# Nanobody design against a RelE/ParE family toxin

The target was a type II toxin-antitoxin system RelE/ParE family toxin from Planctomycetia.

Target sequence: MATERYHPLFVEDLRDACEYYDSIEPALGLRFRDSVRSVVREIVTRPESFGRIGGDFRGAMIRRFPYVVVFVTEGNCRIIYGLRHAASNRGDYVTRQF

Starting nanobody, numbered sequentially: EVQLVESGGGLVQPGGSLTLSCAASGFTFSDYDMAWYRQAPGKKRELVAGIDIDGRTGMMDSVKGRFTISRDNAKNSVYLQMNSLRAEDTAVYYCAALIVNLGSSRLLERYWGQGTLVTVSS

Co-folded model of the target and the binder:
């Protein structure tokens, strides 16, 4: 049974993005959360369907929002490492320590 | 009711040290990620350090090597050891309890303490 863990830096990225979209419109914030939920569930079940973005890190694009979820797989666990804006340099995704 | 109570803030000279403590109640502490945030006047609240339920840590680059986060599940407490303090570390420091819940409409559930002031000044 696959499990997931959330890196503290991802939690902060998520908080920041959620607050941003909530401030524009509450309904947009809800749609953003739905898109994050959906992609995290896909990462848990099918991590290898997402491409590598550097070293052991993989990236999963969030539908309809300009964000990439950065993660690694350690055995049966997915460590959700970050939530980065899609326009960011790819190096930025992989330079954060865990 | 969820409560997070910070303590240990104060006035300290540059290069000094402080230990912040956060006592938690009203929830199953071992199920939550814990974090310290800080907010300087006129600035956005920012993550300083976090620790997950498995003890994995993350922290901002400017505090690496100077700050250490730890947790004691038996005491329902999280700690921030701050060494080599600088003027730019001056802020109100907030304890936070966090959980990502895929089954909830909010997705991220977060509770805040009331904060403890750290002033680094000569």
């Amino acid at each position: 049974m696959a499990t997931e863990r959330y890196h503290p830096l991802f939690v902060e990225d998520l908080r920041d993005a959620c607050e941003y979209y909530d401030s524009i419109e509450p309904a947009l914030g809800l749609r953003f959360r739905d898109s994050v939920r959906s992609v995290v569930r896909e990462i848990v079940t099918r991590p290898e369907s997402f491409g590598r973005i550097g070293g052991d890190f993989r990236g999963a694009m969030i539908r309809r929002f300009p964000y990439v979820v950065v993660f690694v797989t350690e055995g049966n666990c997915r460590i959700i490492y970050g939530l980065r804006h899609a326009a960011s340099n790819r190096g930025d995704y992989v330079t954060r320590q865990f | 009711e969820v409560q997070l109570v910070e303590s240990g803030g104060g006035l300290v000279q540059p290069g000094g040290s402080l230990t912040l403590s956060c006592a938690a109640s009203g929830f199953t502490f071992s199920d939550y990620d814990m974090a310290w945030y800080r907010q300087a006047p006129g600035k956005k609240r920012e993550l300083v350090a976090g620790i997950d339920i498995d003890g994995r840590t993350g922290m901002m680059d400017s505090v690496k090597g100077r700050f250490t986060i730890s947790r004691d599940n038996a005491k329902n407490s999280v700690y921030l050891q701050m060494n080599s303090l600088r003027a730019e570390d001056t802020a109100v420091y907030y304890c936070a309890a966090l959980i990502v819940n895929l089954g909830s409409s909010r997705l991220l559930e977060r509770y805040w303490g009331q904060g403890t002031l750290v002033t680094v000044s000569s």

Every structure and binding outcome here was computed, and nothing was measured.

## Nonpolar side chains in CDR3 and CDR2

The first variant, L107→V in CDR3, was predicted to bind far worse than the start. The leucine had rested against the target's helical residues L14, R33 and V36, and with valine no reliable binding pose emerged. Valine is shorter and branches nearer the backbone, so it probably could not reach across this patch.

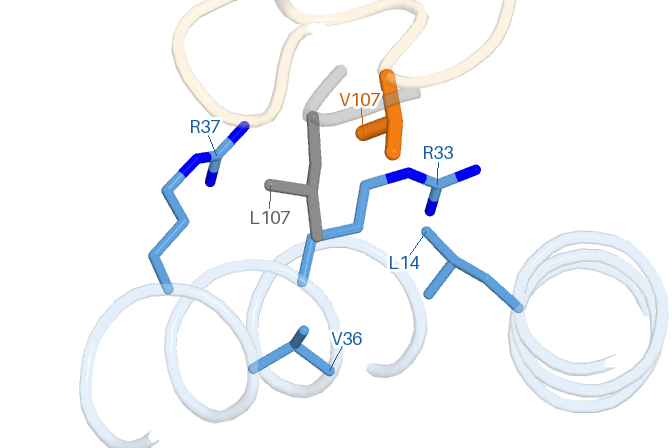
L107→V, with the old side chain in gray, the new one in orange, and target L14, R33, V36 and R37 in blue. Here and below, any dashes link polar atoms that lie close in one sampled model; some don't hold up in repeat predictions, and the text doesn't count them.

With L102→P, also in CDR3, computed binding went down sharply. L102 had lain against target R37 and V40 while its backbone hydrogen-bonded to R37 and R41. The variant could not be placed with confidence, perhaps because proline restricts the backbone and lacks an amide hydrogen.

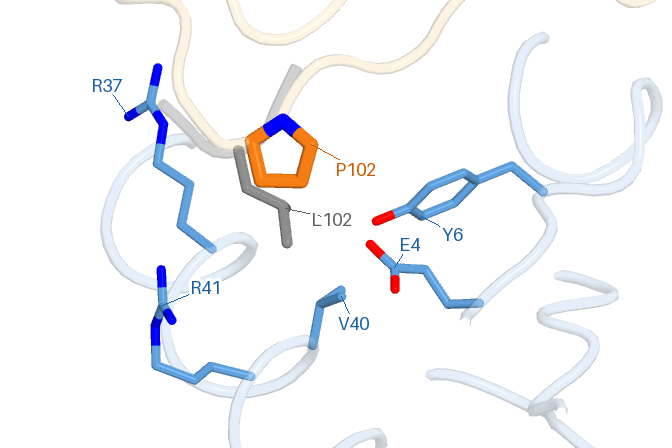
L102→P near target Y6, R37, V40 and R41.

The CDR2 swap I53→L was strongly disfavored by the calculation. Isoleucine had touched target R5, whereas leucine found no steady partner, and the binder's framework Y37 lost its packing against target E12. The two side chains are the same size, which suggested that branching mattered.

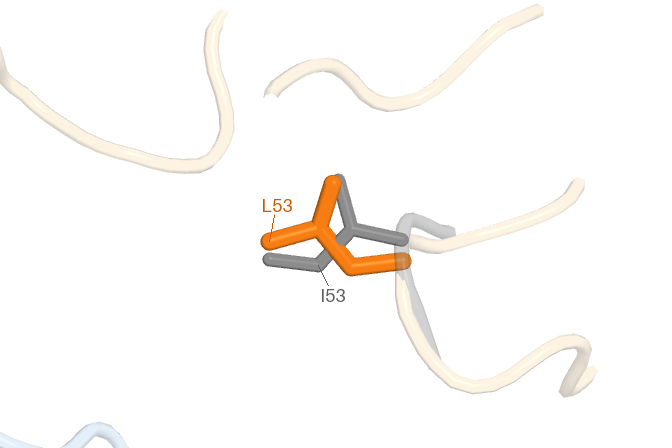
I53→L, with the old binder laid onto the new pose.

V100→F in CDR3 had a large negative predicted effect. Valine had sat against Y6 on a target strand, and phenylalanine left the complex without a dependable pose. The ring may have been too bulky for that space.

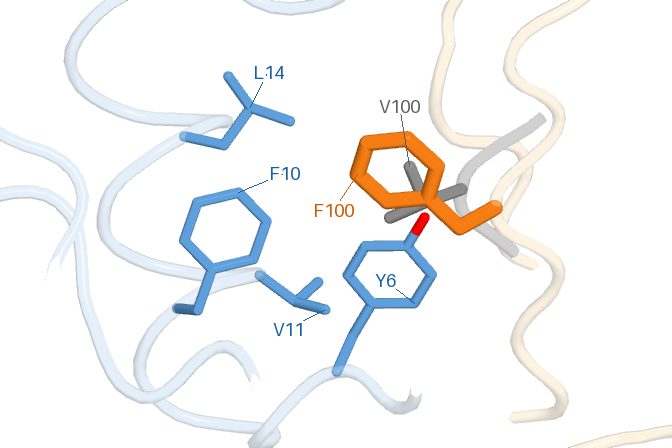
V100→F among target Y6, F10, V11 and L14.

The L102→I variant was predicted to bind much worse. Leucine's contacts with target R37, V40 and R41 gave way to an uncertain pose. Isoleucine keeps both the greasiness and the backbone amide, so this result and the proline one together pointed to a need for leucine's shape.

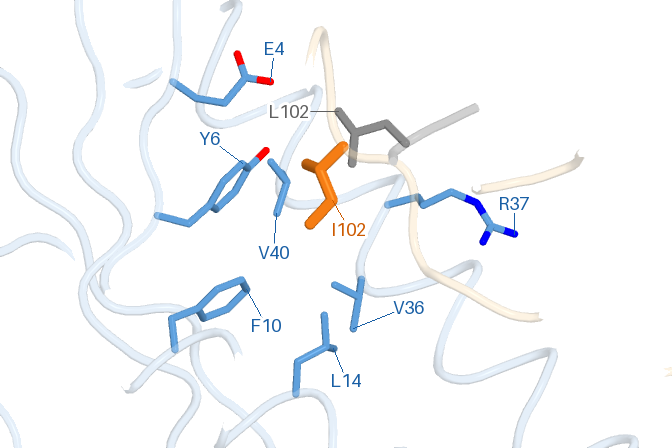
L102→I with target Y6, V36, R37 and V40 among its neighbors.

## CDR3 along target L30, R33 and R37

S105→G left computed binding about where it was, and the start remained the working design. Serine had only grazed target L30, R33 and R37, and glycine still brushed both arginines. The hydroxyl apparently contributed little.

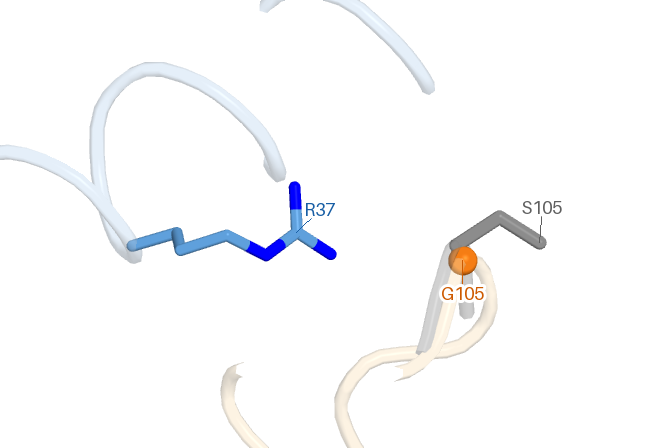
S105→G beside target R37.

The predicted effect of S105→E was roughly neutral, and the swap was not kept. Glutamate reached far enough to lean on target L30 but formed no salt bridge with the nearby arginines. An added contact did not by itself make a better design.

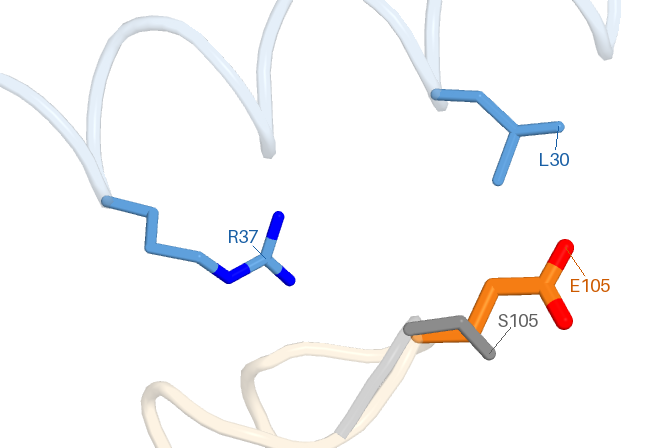
S105→E with target L30 and R37.

Computed binding went far down with L107→G. Removing the side chain that had met target L14, R33 and V36 left no trustworthy pose. Taken with the valine variant, this suggested that L107 was an anchor needing its full length.

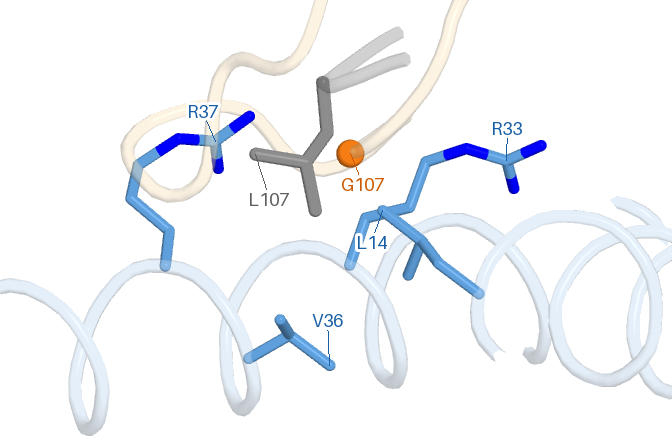
L107→G laid onto the earlier design's pose, with target L14, R33, V36 and R37.

## CDR3 near target R15 and R37

R110→E was predicted to bind better and became the working design. The binder's arginine had formed a salt bridge with target E19, but it had also pressed against the like-charged target R15. Glutamate kept the packing against R15, and binder W112 joined it there. Relief of the repulsion probably outweighed losing both the E19 bridge and binder I53's contact with target R5.

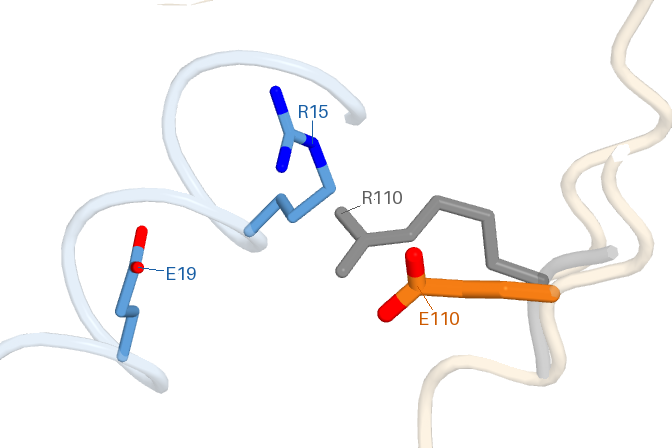
R110→E with target R15 and E19.

The calculation favored S104→D, which was carried forward alongside E110. Position 104 made the same backbone hydrogen bond to target R37 before and after. The changes appeared at target R15, which traded packing with binder E110 and W112 for a salt bridge to E110 and a hydrogen bond to binder Y37. Extra negative charge may have suited this arginine-rich surface, although the aspartate's own contacts did not explain the gain.

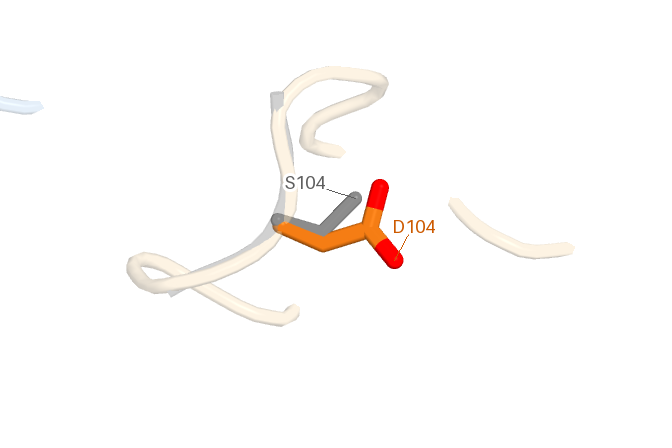
A close-up of S104→D on the binder.

L108→A was predicted to bind far worse than the new working design. Leucine had nestled against the target's helical V11 and R15, and with alanine the pose became unreliable. A methyl group was presumably too small to cover the valine and the arginine's hydrocarbon stem.

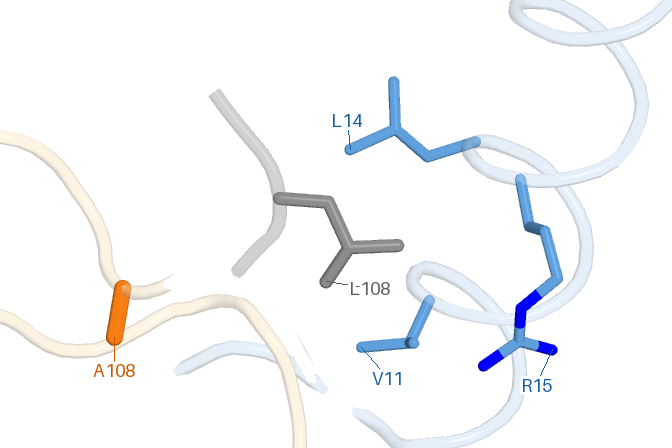
L108→A laid onto the earlier design's pose, with target V11, L14 and R15.

## CDR2 near target F98 and R5

For M59→L, the predicted effect was negative. Methionine had made only glancing contact with F98 in a target loop, and leucine held no consistent contact. So faint an interaction did not readily explain the decline.

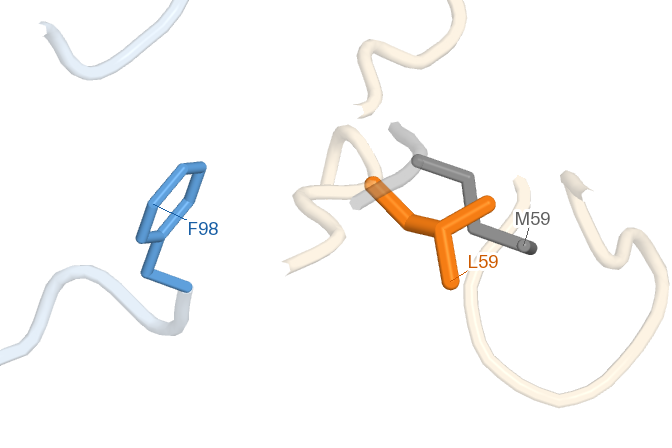
M59→L near target F98.

Computed binding went down with D54→Y. Aspartate's salt bridge to R5, on a target strand, was replaced by simple packing, which seemed a poor substitute for a charge pair. Farther away, binder Y37 lost its hydrogen bond to target R15 and its packing against target E12.

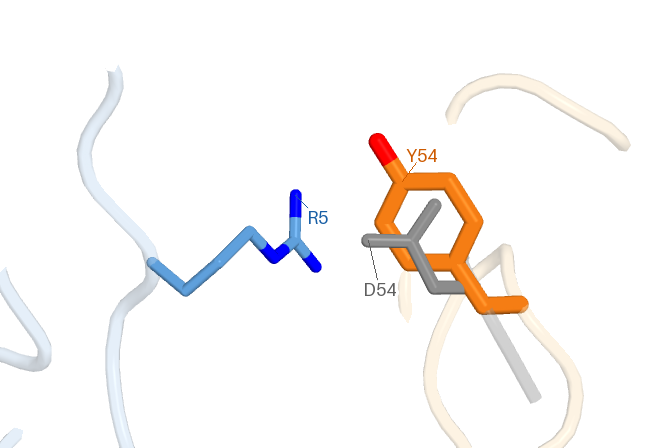
D54→Y beside target R5.

## The helical surface from target P8 to R15

The calculation heavily disfavored E110→K in CDR3. Lysine still lay against target R15, but the salt bridge became a meeting of like charges, and binder Y37 lost its hydrogen bond there. Both lysine and the original arginine fared worse than glutamate, supporting charge as the deciding property.

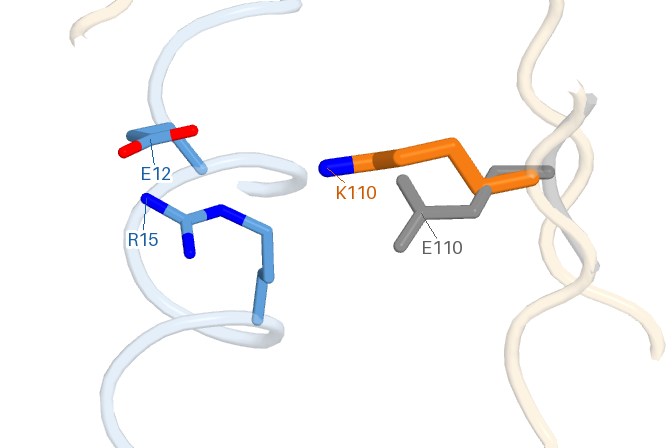
E110→K with target E12 and R15.

G50→D in CDR2 was predicted to bind worse. Glycine had scarcely reached target F98, while aspartate pressed against target P8, and the binder's framework L47 lost contact with target E12. Placing an unpaired charge against a nonpolar ring may have been costly.

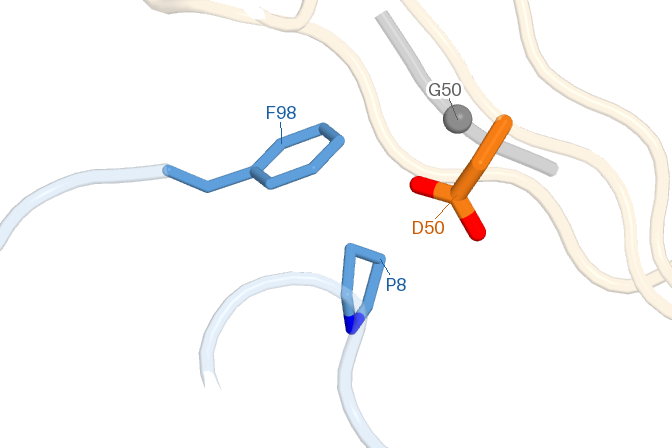
G50→D with target P8 and F98.

In CDR3, L108→E had a strongly negative predicted effect. The binder shifted, and instead of covering target V11 and R15, glutamate merely skimmed target R37. Binder Y37 lost its bond to target R15, and binder L47 came away from target E12 and F98. Although an acid suited position 110, position 108 appeared to need a nonpolar surface.

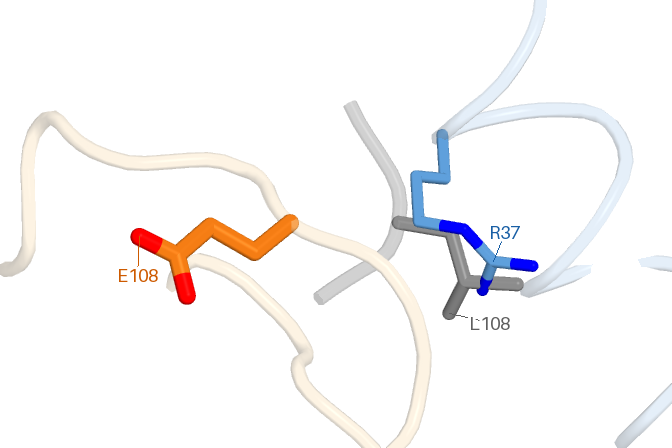
L108→E and target R37, with the old binder laid onto the new pose.

L108→D sent computed binding steeply down. No convincing pose replaced the one in which leucine had covered target V11 and R15. Aspartate carries glutamate's charge on a shorter arm and probably could not supply that packing either.

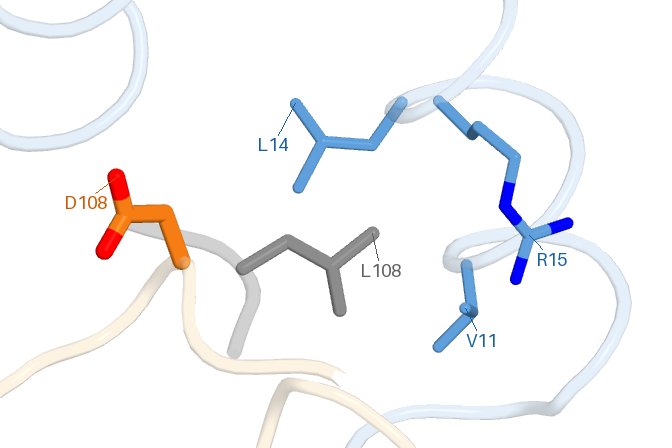
L108→D laid onto the earlier design's pose, with target V11, L14 and R15.

G58→I in CDR2 made little difference to predicted binding and was not adopted. Where glycine had lightly touched target F98, isoleucine settled against target H7 and P8. Binder L47 moved from target F98 to L9, while binder M60 met L9 and binder R56 met F98. The extra packing brought no evident benefit, for reasons the contacts did not reveal.

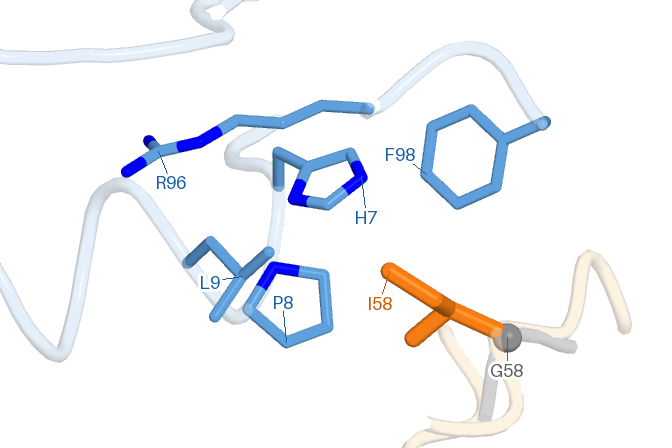
G58→I among target H7, P8, L9, R96 and F98.

L108→R was strongly disfavored by the calculation. Leucine's fit against target V11 and R15 was replaced by a poorly defined pose. Repulsion from R15 may have contributed, but alanine and both acids had also fared badly, so the loss of a sizeable hydrophobic side chain was the likelier common cause.

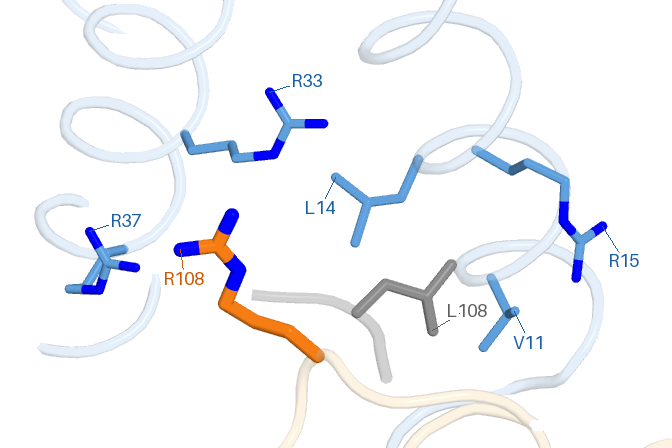
L108→R laid onto the earlier design's pose, with target V11, L14, R15, R33 and R37.

## The interface as a whole

The best design overall carried R110→E and S104→D. It was predicted to bind far better than the start, with a confidently modelled interface.

Final sequence: EVQLVESGGGLVQPGGSLTLSCAASGFTFSDYDMAWYRQAPGKKRELVAGIDIDGRTGMMDSVKGRFTISRDNAKNSVYLQMNSLRAEDTAVYYCAALIVNLGDSRLLEEYWGQGTLVTVSS

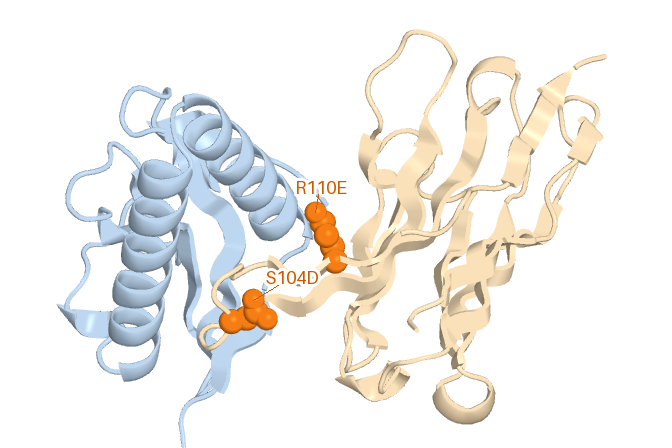
The whole final complex, with the target in pale blue, the binder in pale orange, and binder D104 and E110 as orange spheres.

The predictions favored a closely fitted hydrophobic CDR3: V100 against target Y6, L102 against target R37, V40 and R41, L107 against target L14, R33 and V36, and L108 against target V11 and R15. Backbone hydrogen bonds from binder positions 102, 104 and 106 tied this loop to the target's helical arginines, and framework Y37 and L47 extended the interface around target E12.

Around that core, the calculation favored acids on the binder: E110 paired with target R15, D54 paired with target R5, and D104 without a salt bridge of its own. Binder positions 58 and 105 tolerated the swaps tried but offered no gain.

The predictions argued against a positive charge at binder position 110, against trading the D54 salt bridge for packing, and against aspartate at 50 or leucine at 53 or 59. Most consistently, they favored leaving V100, L102, L107 and L108 intact, since every replacement tried there, even a conservative one, sharply lowered computed binding.